# Tuning a nanobody against a YbaB/EbfC family protein

The target is a YbaB/EbfC family nucleoid-associated protein from Microbacterium.

Target sequence: MSGPGDSSGVPQPTRERLALREAQYAAARARGEEILAAQRAMDAARGTASSYLGEVTATVSARGLLTDLQITPRGAALGPRVLGRLVSTTIREALLDLEGNLIAAVDETGHSEASAALVAEVTGGLRGPLAALDDTDAARQQ

Starting nanobody, numbered sequentially rather than by an antibody scheme: QVQLVESGGGLVQAGGSLRLSCAASGSIISLNAVGWYRQAPGKQRELVAAIVGDDITRYADSVKGRFTLSRDNAKNTVYLQMNSLKPEDTAVYYCNVRRGGNYWGQGTQVTVSS

Co-folded model of the target and the binder:
């Protein structure tokens, strides 16, 4: 019931209960802030890649959606077959860059189980798009 | 871990030839996009040649017609055939492989004497 007395004049059990509730709220806030920080870091992750001569630059979101595709005049002059190959390859490399960035984000955010599970779910979702792009590249090369 | 092993550098007289190799070792990665870079003392590193997929090759203007990229998929190796070498080709040559990041070899010295 009562803890060891102190000389503050406030009944010890009341001071202990208030302190415990404040500690519980602080811990819950800290856990919530950690989860939100991990989610923000994952959602802020991007993948980017450029072709070797900079003709094509692609950016993908944390979910693997193409959000930007820049083609220079030099790239546009390559013709549809070569440019198409460079675009597909560059998007694939951007998705691989994204995967690496998502894994790195887990390594930076304290490695909670919640963060690791989120990374696994997001990186698992990249397998379909990467496989589809590999199939498209193979078909174009034949 | 992926390691790139470069070979074929050396000393050669002007007009001569060298063949550089870049082979992936360790964990296998596709050599789907390979670039050769070179850096002469006091100069910025520059792209020399690149191959994307099986047949998309790009060359710097300074080497076009003299250098040829090829690949051997069975050996997971890319070759740079350098013909009609000039003293200005003297540099450290680096292999670069792109796959979700940049992988670099240690470089191989090419020295062309007049």
């Amino acid at each position: 019931m009562s803890g060891p007395g102190d000389s503050s004049g406030v009944p010890q059990p009341t001071r202990e209960r208030l302190a415990l509730r404040e500690a519980q709220y602080a811990a819950a806030r800290a856990r919530g802030e950690e989860i939100l920080a991990a989610q923000r870091a994952m959602d802020a992750a991007r993948g980017t890649a450029s072709s070797y001569l900079g003709e094509v630059t692609a950016t993908v979101s944390a979910r693997g959606l193409l959000t930007d595709l820049q083609i220079t005049p030099r790239g546009a002059a390559l013709g549809p077959r070569v440019l198409g190959r460079l675009v597909s390859t560059t998007i694939r490399e951007a998705l691989l860059d994204l995967e690496g960035n998502l894994i790195a984000a887990v390594d930076e955010t304290g490695h909670s189980e919640a963060s690791a599970a989120l990374v696994a779910e997001v990186t698992g979702g990249l397998r379909g798009p990467l496989a589809a792009l590999d199939d498209t590249d193979a078909a174009r090369q034949q | 871990q992926v390691q790139l092993v470069e070979s074929g550098g050396g000393l050669v007289q002007a007009g001569g030839s060298l063949r550089l190799s870049c082979a992936a070792s360790g964990s296998i990665i596709s050599l789907n996009a390979v670039g050769w870079y070179r850096q002469a003392p006091g100069k910025q590193r520059e792209l020399v040649a690149a191959i994307v997929g099986d047949d998309i090759t790009r060359y710097a203007d300074s080497v076009k017609g003299r250098f040829t990229l090829s690949r051997d998929n069975a050996k997971n190796t890319v070759y740079l055939q350098m013909n009609s070498l000039k003293p200005e080709d003297t540099a450290v040559y680096y292999c670069n492989v792109r796959r979700g990041g940049n992988y670099w070899g240690q470089g191989t010295q090419v020295t062309v004497s007049s």

Every structure and outcome here is computed, and none is measured.

## 1. V52L and V97W

Q: Does the V52L/V97W mutant lose affinity for the target?

A: Yes, predicted affinity is lost, so the starting design stays. The binder's Val52 rests against target Leu86 and Thr89, while its Val97 only grazes target Tyr52. With both enlarged, the nanobody cannot be placed reliably, and either substitution could be responsible.

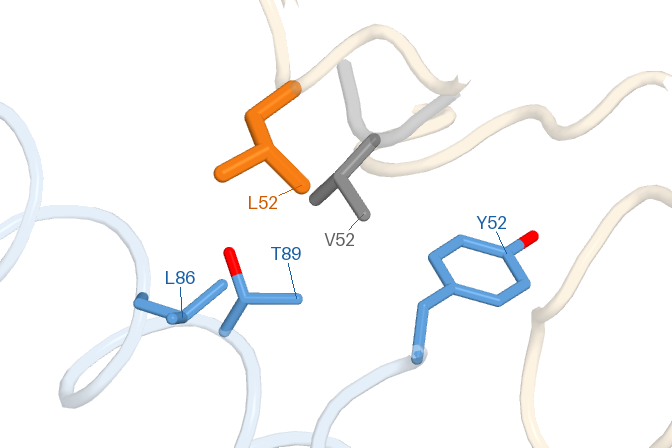
V52L near target Tyr52, Leu86 and Thr89, with the old side chain gray, the new one orange and target residues blue. These views use one predicted model apiece and draw its polar contacts as dashes; the description keeps to bonds found in a majority of the models.

## 2. N32I and V34F

Q: Weaker or stronger: the binder with N32I and V34F?

A: Neither, by prediction, and the pair is dropped. Binder Asn32 skims target Arg92 and Gln141, whereas isoleucine settles against Thr89 and Arg92. Binder position 34 hardly reaches target Tyr52 with either side chain.

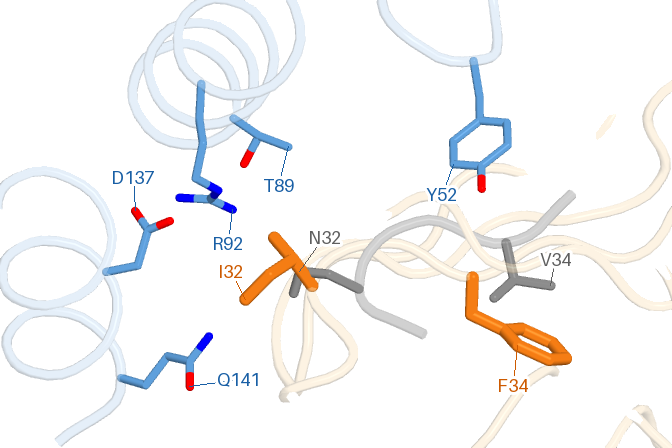
N32I and V34F near target Tyr52, Thr89 and Arg92.

## 3. A33S and R58V

Q: Is the A33S/R58V mutant a weaker or stronger partner?

A: Weaker, the prediction suggests, with no dependable pose. Binder Ala33 makes a backbone hydrogen bond to target Tyr52, and binder Arg58 lies against target Leu53 and forms a salt bridge with Glu55. Valine cannot supply that charge, though the serine may also contribute.

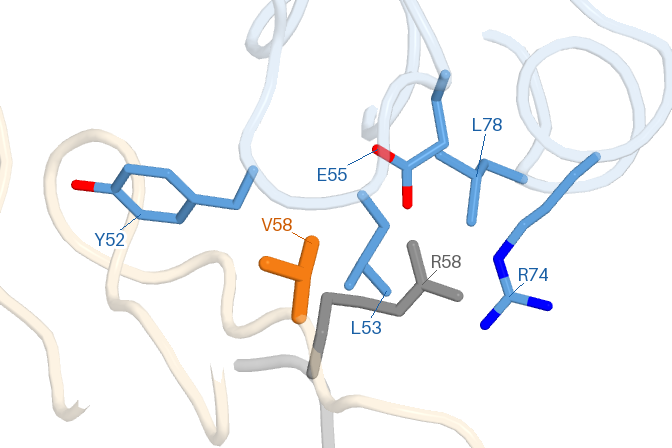
R58V near target Leu53, Glu55 and Arg74.

## 4. R98Y

Q: Would R98Y be worth keeping?

A: No, predicted binding declines. Binder Arg98 hydrogen-bonds to the backbone of target Ser50 and Ser51 and leans on Tyr52. The mutant's placement is uncertain, but a rigid ring probably cannot follow this loop as a long, positive side chain can.

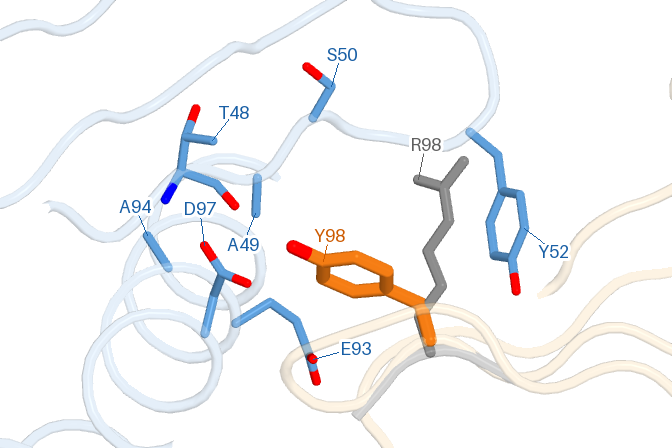
R98Y laid onto the earlier pose, near target Ser50, Tyr52 and Glu93.

## 5. R98K

Q: Does the R98K mutant lose affinity?

A: No, computed affinity is preserved, though without a gain arginine stays. Lysine gives up the hydrogen bonds to target Ser50 and Ser51 but still lies against Tyr52. Set beside the tyrosine result, this suggests that a flexible, positive side chain matters more than those bonds.

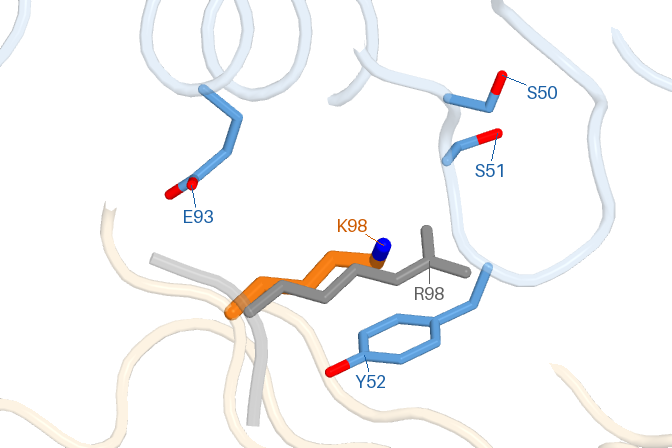
R98K near target Ser50, Ser51 and Tyr52.

## 6. G35D and V97T

Q: Weaker or stronger: the binder with G35D and V97T?

A: Weaker in the model, which finds no convincing complex. Binder Gly35 hydrogen-bonds through its backbone to target Tyr52, which binder Val97 just brushes. Aspartate may crowd that tyrosine, but its effect cannot be separated from the threonine's.

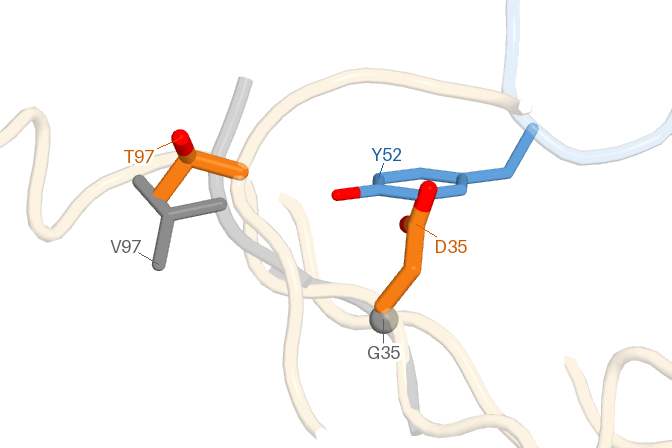
G35D and V97T laid onto the earlier pose, beside target Tyr52.

## 7. N32Y

Q: Is the N32Y mutant a weaker or stronger partner?

A: Apparently neither, as modelled, so it is set aside. Where asparagine made only glancing contact, tyrosine hydrogen-bonds to target Arg85 and rests on Gln141. Extra contacts do not guarantee a better design.

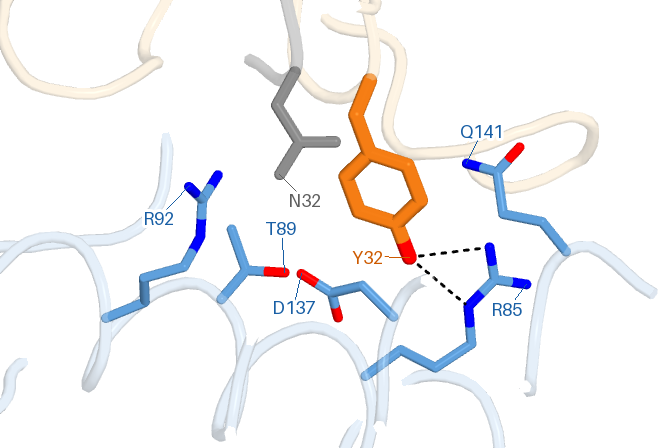
N32Y near target Arg85, Arg92 and Gln141.

## 8. I56Q

Q: If I56Q were adopted, would it be worth keeping?

A: No, binding is expected to decline. Binder Ile56 sits against Val82 on a target helix. Polar glutamine plausibly suits that greasy spot less well, although the mutant yields no trustworthy structure to check.

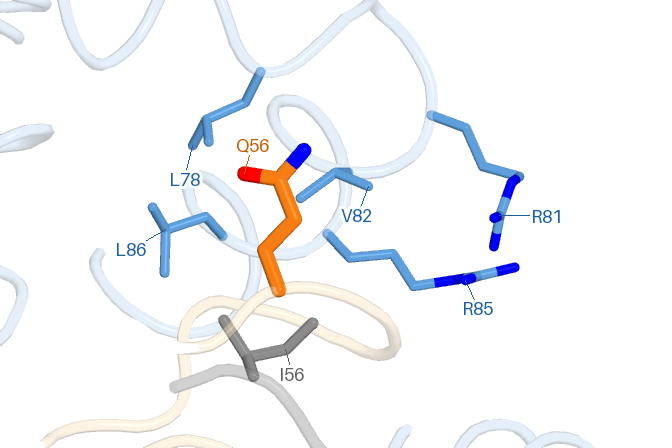
I56Q near target Arg81, Val82 and Arg85.

## 9. D55R

Q: Does the D55R mutant lose affinity?

A: Yes, predicted affinity drops. Binder Asp55 forms salt bridges with target Arg81 and Arg85. Reversing its charge probably turns attraction into repulsion, though the new contacts are unresolved.

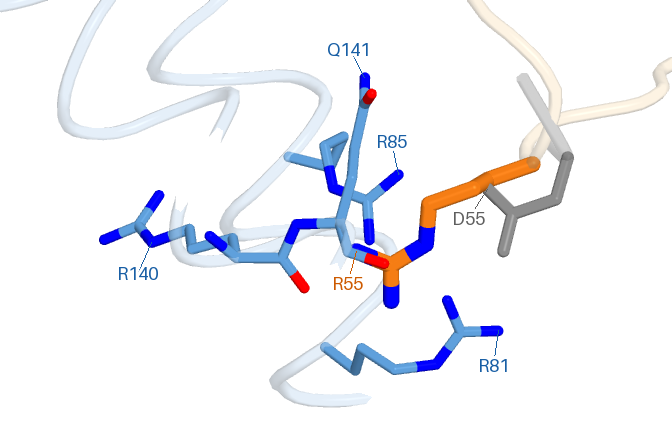
D55R laid onto the earlier pose, near target Arg81 and Arg85.

## 10. N32E and A33P

Q: Weaker or stronger: the binder with N32E and A33P?

A: Stronger, by prediction, and this becomes the best design so far. Binder Glu32 replaces faint contacts with salt bridges to target Arg85 and Arg92, despite the target's negative Asp137 nearby. Binder Pro33 keeps the backbone hydrogen bond to target Tyr52 and adds packing against it and Thr89.

Elsewhere, binder Arg98 now meets target Glu93, and binder Arg99 pairs with target Asp134 and Asp137. Charge matching and a snugger fit may both help, but neither substitution is tested alone.

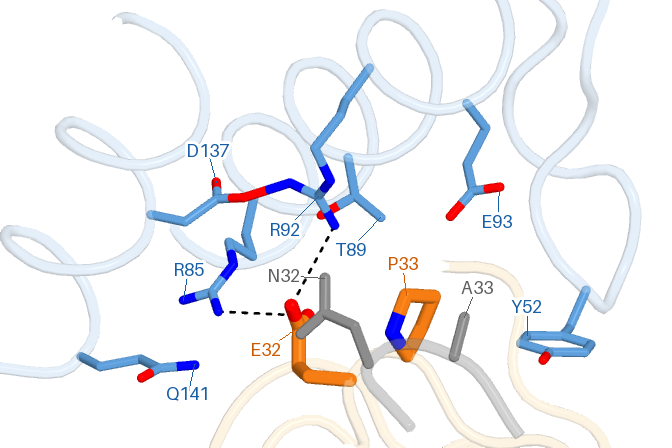
N32E and A33P near target Tyr52, Arg85, Thr89 and Arg92.

## 11. I56L and R98L

Q: Is the I56L/R98L mutant a weaker or stronger partner?

A: It is predicted to be weaker than the best design so far, and its pose is unclear. Binder Ile56 contacts target Val82 and Arg85, while binder Arg98 engages target Ser50, Tyr52 and Glu93. Losing the positive charge would fit the earlier results at 98, but the altered shape at 56 could matter too.

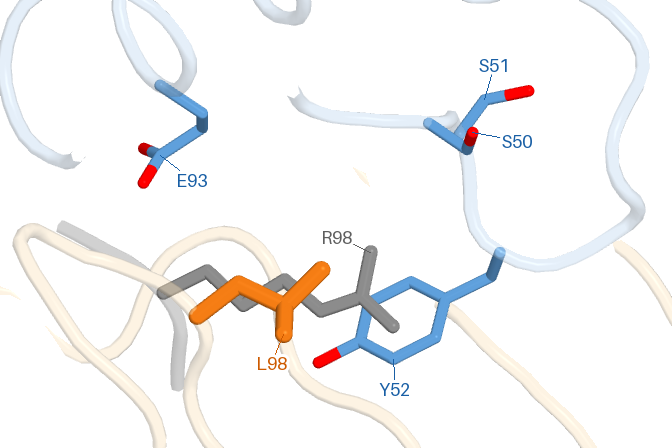
R98L near target Ser50, Tyr52 and Glu93.

## 12. G100I

Q: Would G100I be worth keeping?

A: Yes, modelled binding improves, and the substitution is carried forward. Glycine only grazes target Leu96, and isoleucine only grazes Leu96 and Arg92, so local contacts do not explain the gain.

Farther away, binder Val52 gains packing on target Thr89, and binder Asp61 pairs with target Arg74, which also nears the binder's positive Lys64. Binder Glu32 loses its bridge to target Arg92, and binder Asn96 its backbone hydrogen bond to target Tyr52.

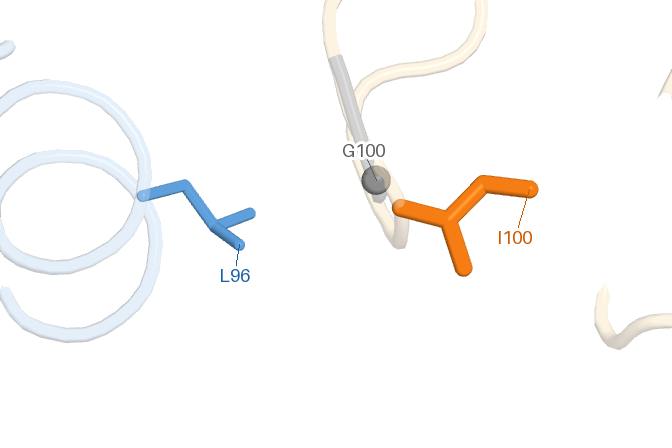
G100I beside target Leu96.

## 13. V52Y and Y59H

Q: Does the V52Y/Y59H mutant lose affinity?

A: No, it makes a large predicted gain and becomes the best design so far. The binder's new Tyr52 retains valine's contacts with target Arg85, Leu86 and Thr89. It also reaches the target's own Tyr52, packing against it and hydrogen-bonding to its backbone. Binder position 59 stays peripheral, near target Leu53.

Binder Asp54 gains a bridge to target Arg85 as binder Asp55 loses its bridge to Arg81, and binder Asn96 recovers its backbone bond. Spanning the target's helix and loop plausibly explains the gain, though Y59H may share the credit.

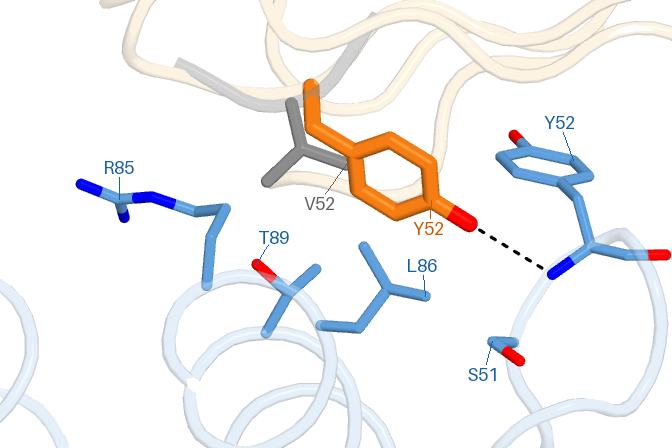
V52Y near target Tyr52, Arg85, Leu86 and Thr89.

## 14. G35F and I100M

Q: Weaker or stronger: the binder with G35F and I100M?

A: Far weaker, as computed, with no reliable placement. Binder Ile100 only skims target Arg92 and Leu96, whereas binder Gly35 hydrogen-bonds to target Tyr52. A bulky ring at 35 may block that close approach, but the methionine cannot be ruled out.

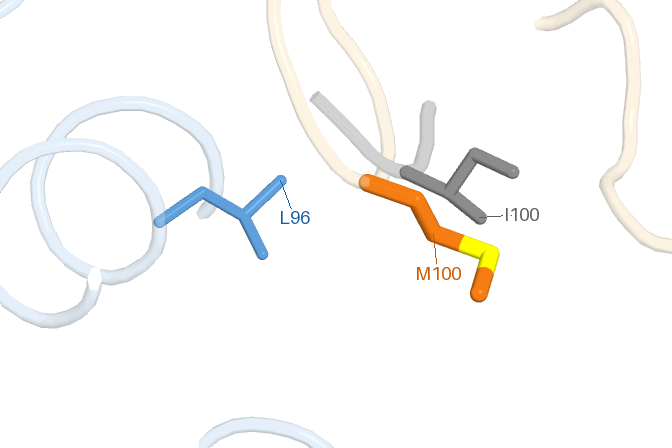
I100M laid onto the earlier pose, beside target Leu96.

## 15. G53F and R98K

Q: Is the G53F/R98K mutant a weaker or stronger partner?

A: Weaker, it appears from the prediction. Binder Gly53 hardly reaches target Arg85, while phenylalanine covers Val82, Arg85 and Leu86. Binder Lys98 retains arginine's contacts, including a salt bridge to target Glu93.

However, binder Tyr52 lets go of target Tyr52 and Arg85 and engages Glu55 instead. Since R98K alone was neutral in the starting design, the new ring displacing its neighbor is the likelier cause.

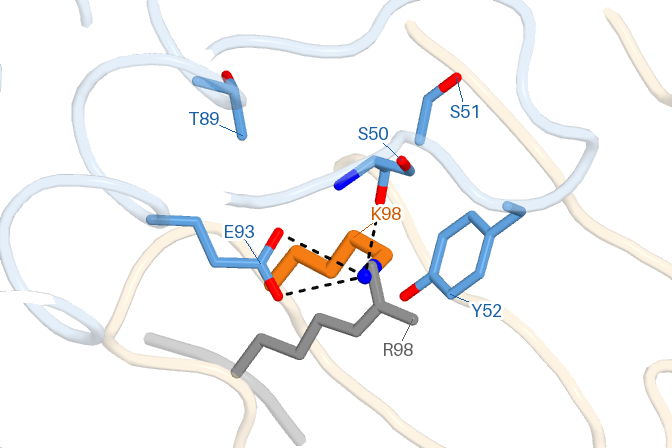
R98K near target Ser50, Ser51, Tyr52 and Glu93.

## 16. E32Y and G35D

Q: Would E32Y and G35D be worth keeping?

A: No, predicted binding falls sharply, and no credible pose emerges. Binder Glu32 by now lacks its salt bridges and sits near the like-charged target Asp137, while binder Gly35 still bonds to target Tyr52. Tyrosine at 32 was tolerated earlier, so suspicion falls on G35D, without proof.

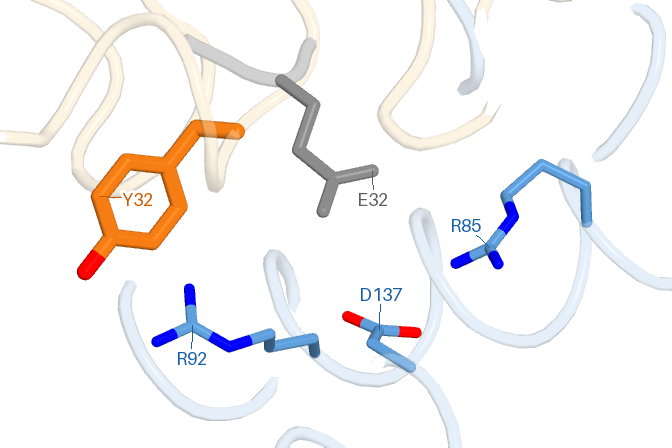
E32Y laid onto the earlier pose, near target Arg85, Arg92 and Asp137.

## 17. P33D

Q: Does the P33D mutant lose affinity?

A: Yes, the predicted loss is large. Aspartate trades proline's packing on target Tyr52 and Thr89 for a salt bridge to Arg85, and binder Glu32 pairs with target Arg81. Meanwhile, binder Tyr52 bonds to target Glu55 but loses its hold on Arg85, Thr89 and the backbone of target Tyr52. New charge pairs apparently cannot make up for the disturbed fit.

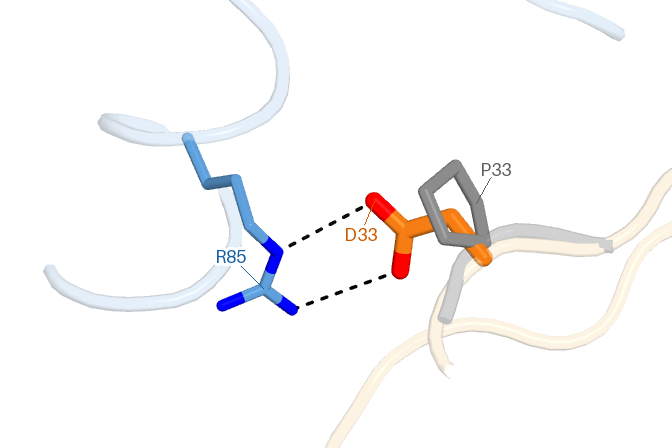
P33D beside target Arg85, with the old binder laid onto the new pose.

## What this target wants from a binder

The best design overall is mutant 13, carrying N32E, A33P, V52Y, Y59H and G100I. It is predicted to be far better than the start, with moderate confidence in its interface.

Final sequence: QVQLVESGGGLVQAGGSLRLSCAASGSIISLEPVGWYRQAPGKQRELVAAIYGDDITRHADSVKGRFTLSRDNAKNTVYLQMNSLKPEDTAVYYCNVRRIGNYWGQGTQVTVSS

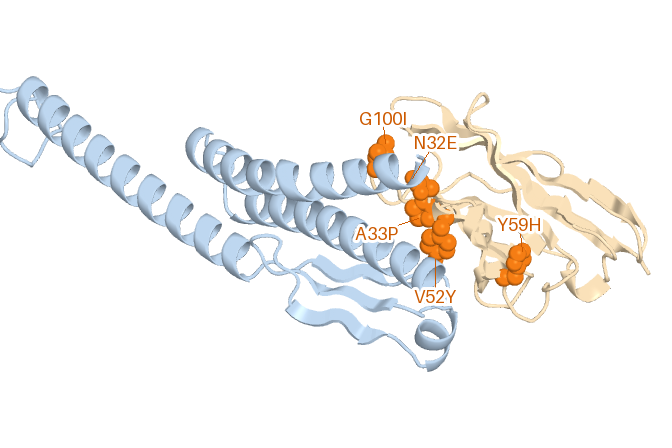
The final complex, with the target pale blue, the binder pale orange and side chains that differ from the start as orange spheres.

The predictions favor surrounding target Tyr52 with the binder's Pro33, Tyr37, Leu47, Ala50, Tyr52, Asn96 and Arg98. Glycine looks safest at binder position 35, since every mutant replacing it fares worse, though each carries a second substitution.

Along the target helix, they favor compact, nonpolar proline at binder position 33, a tyrosine at 52 that also reaches the loop, and hydrophobic isoleucine at 56. They also favor matched charges: acidic binder residues at 54 and 55 near target Arg81 and Arg85, arginine or lysine at 98 near target Glu93, and arginines at 58 and 99 facing the target's Glu55 and its Asp134 and Asp137, respectively.

They argue against aspartate at binder position 33, arginine at 55, glutamine at 56 and tyrosine at 98, and against new contacts that come at the expense of the fit around target Tyr52.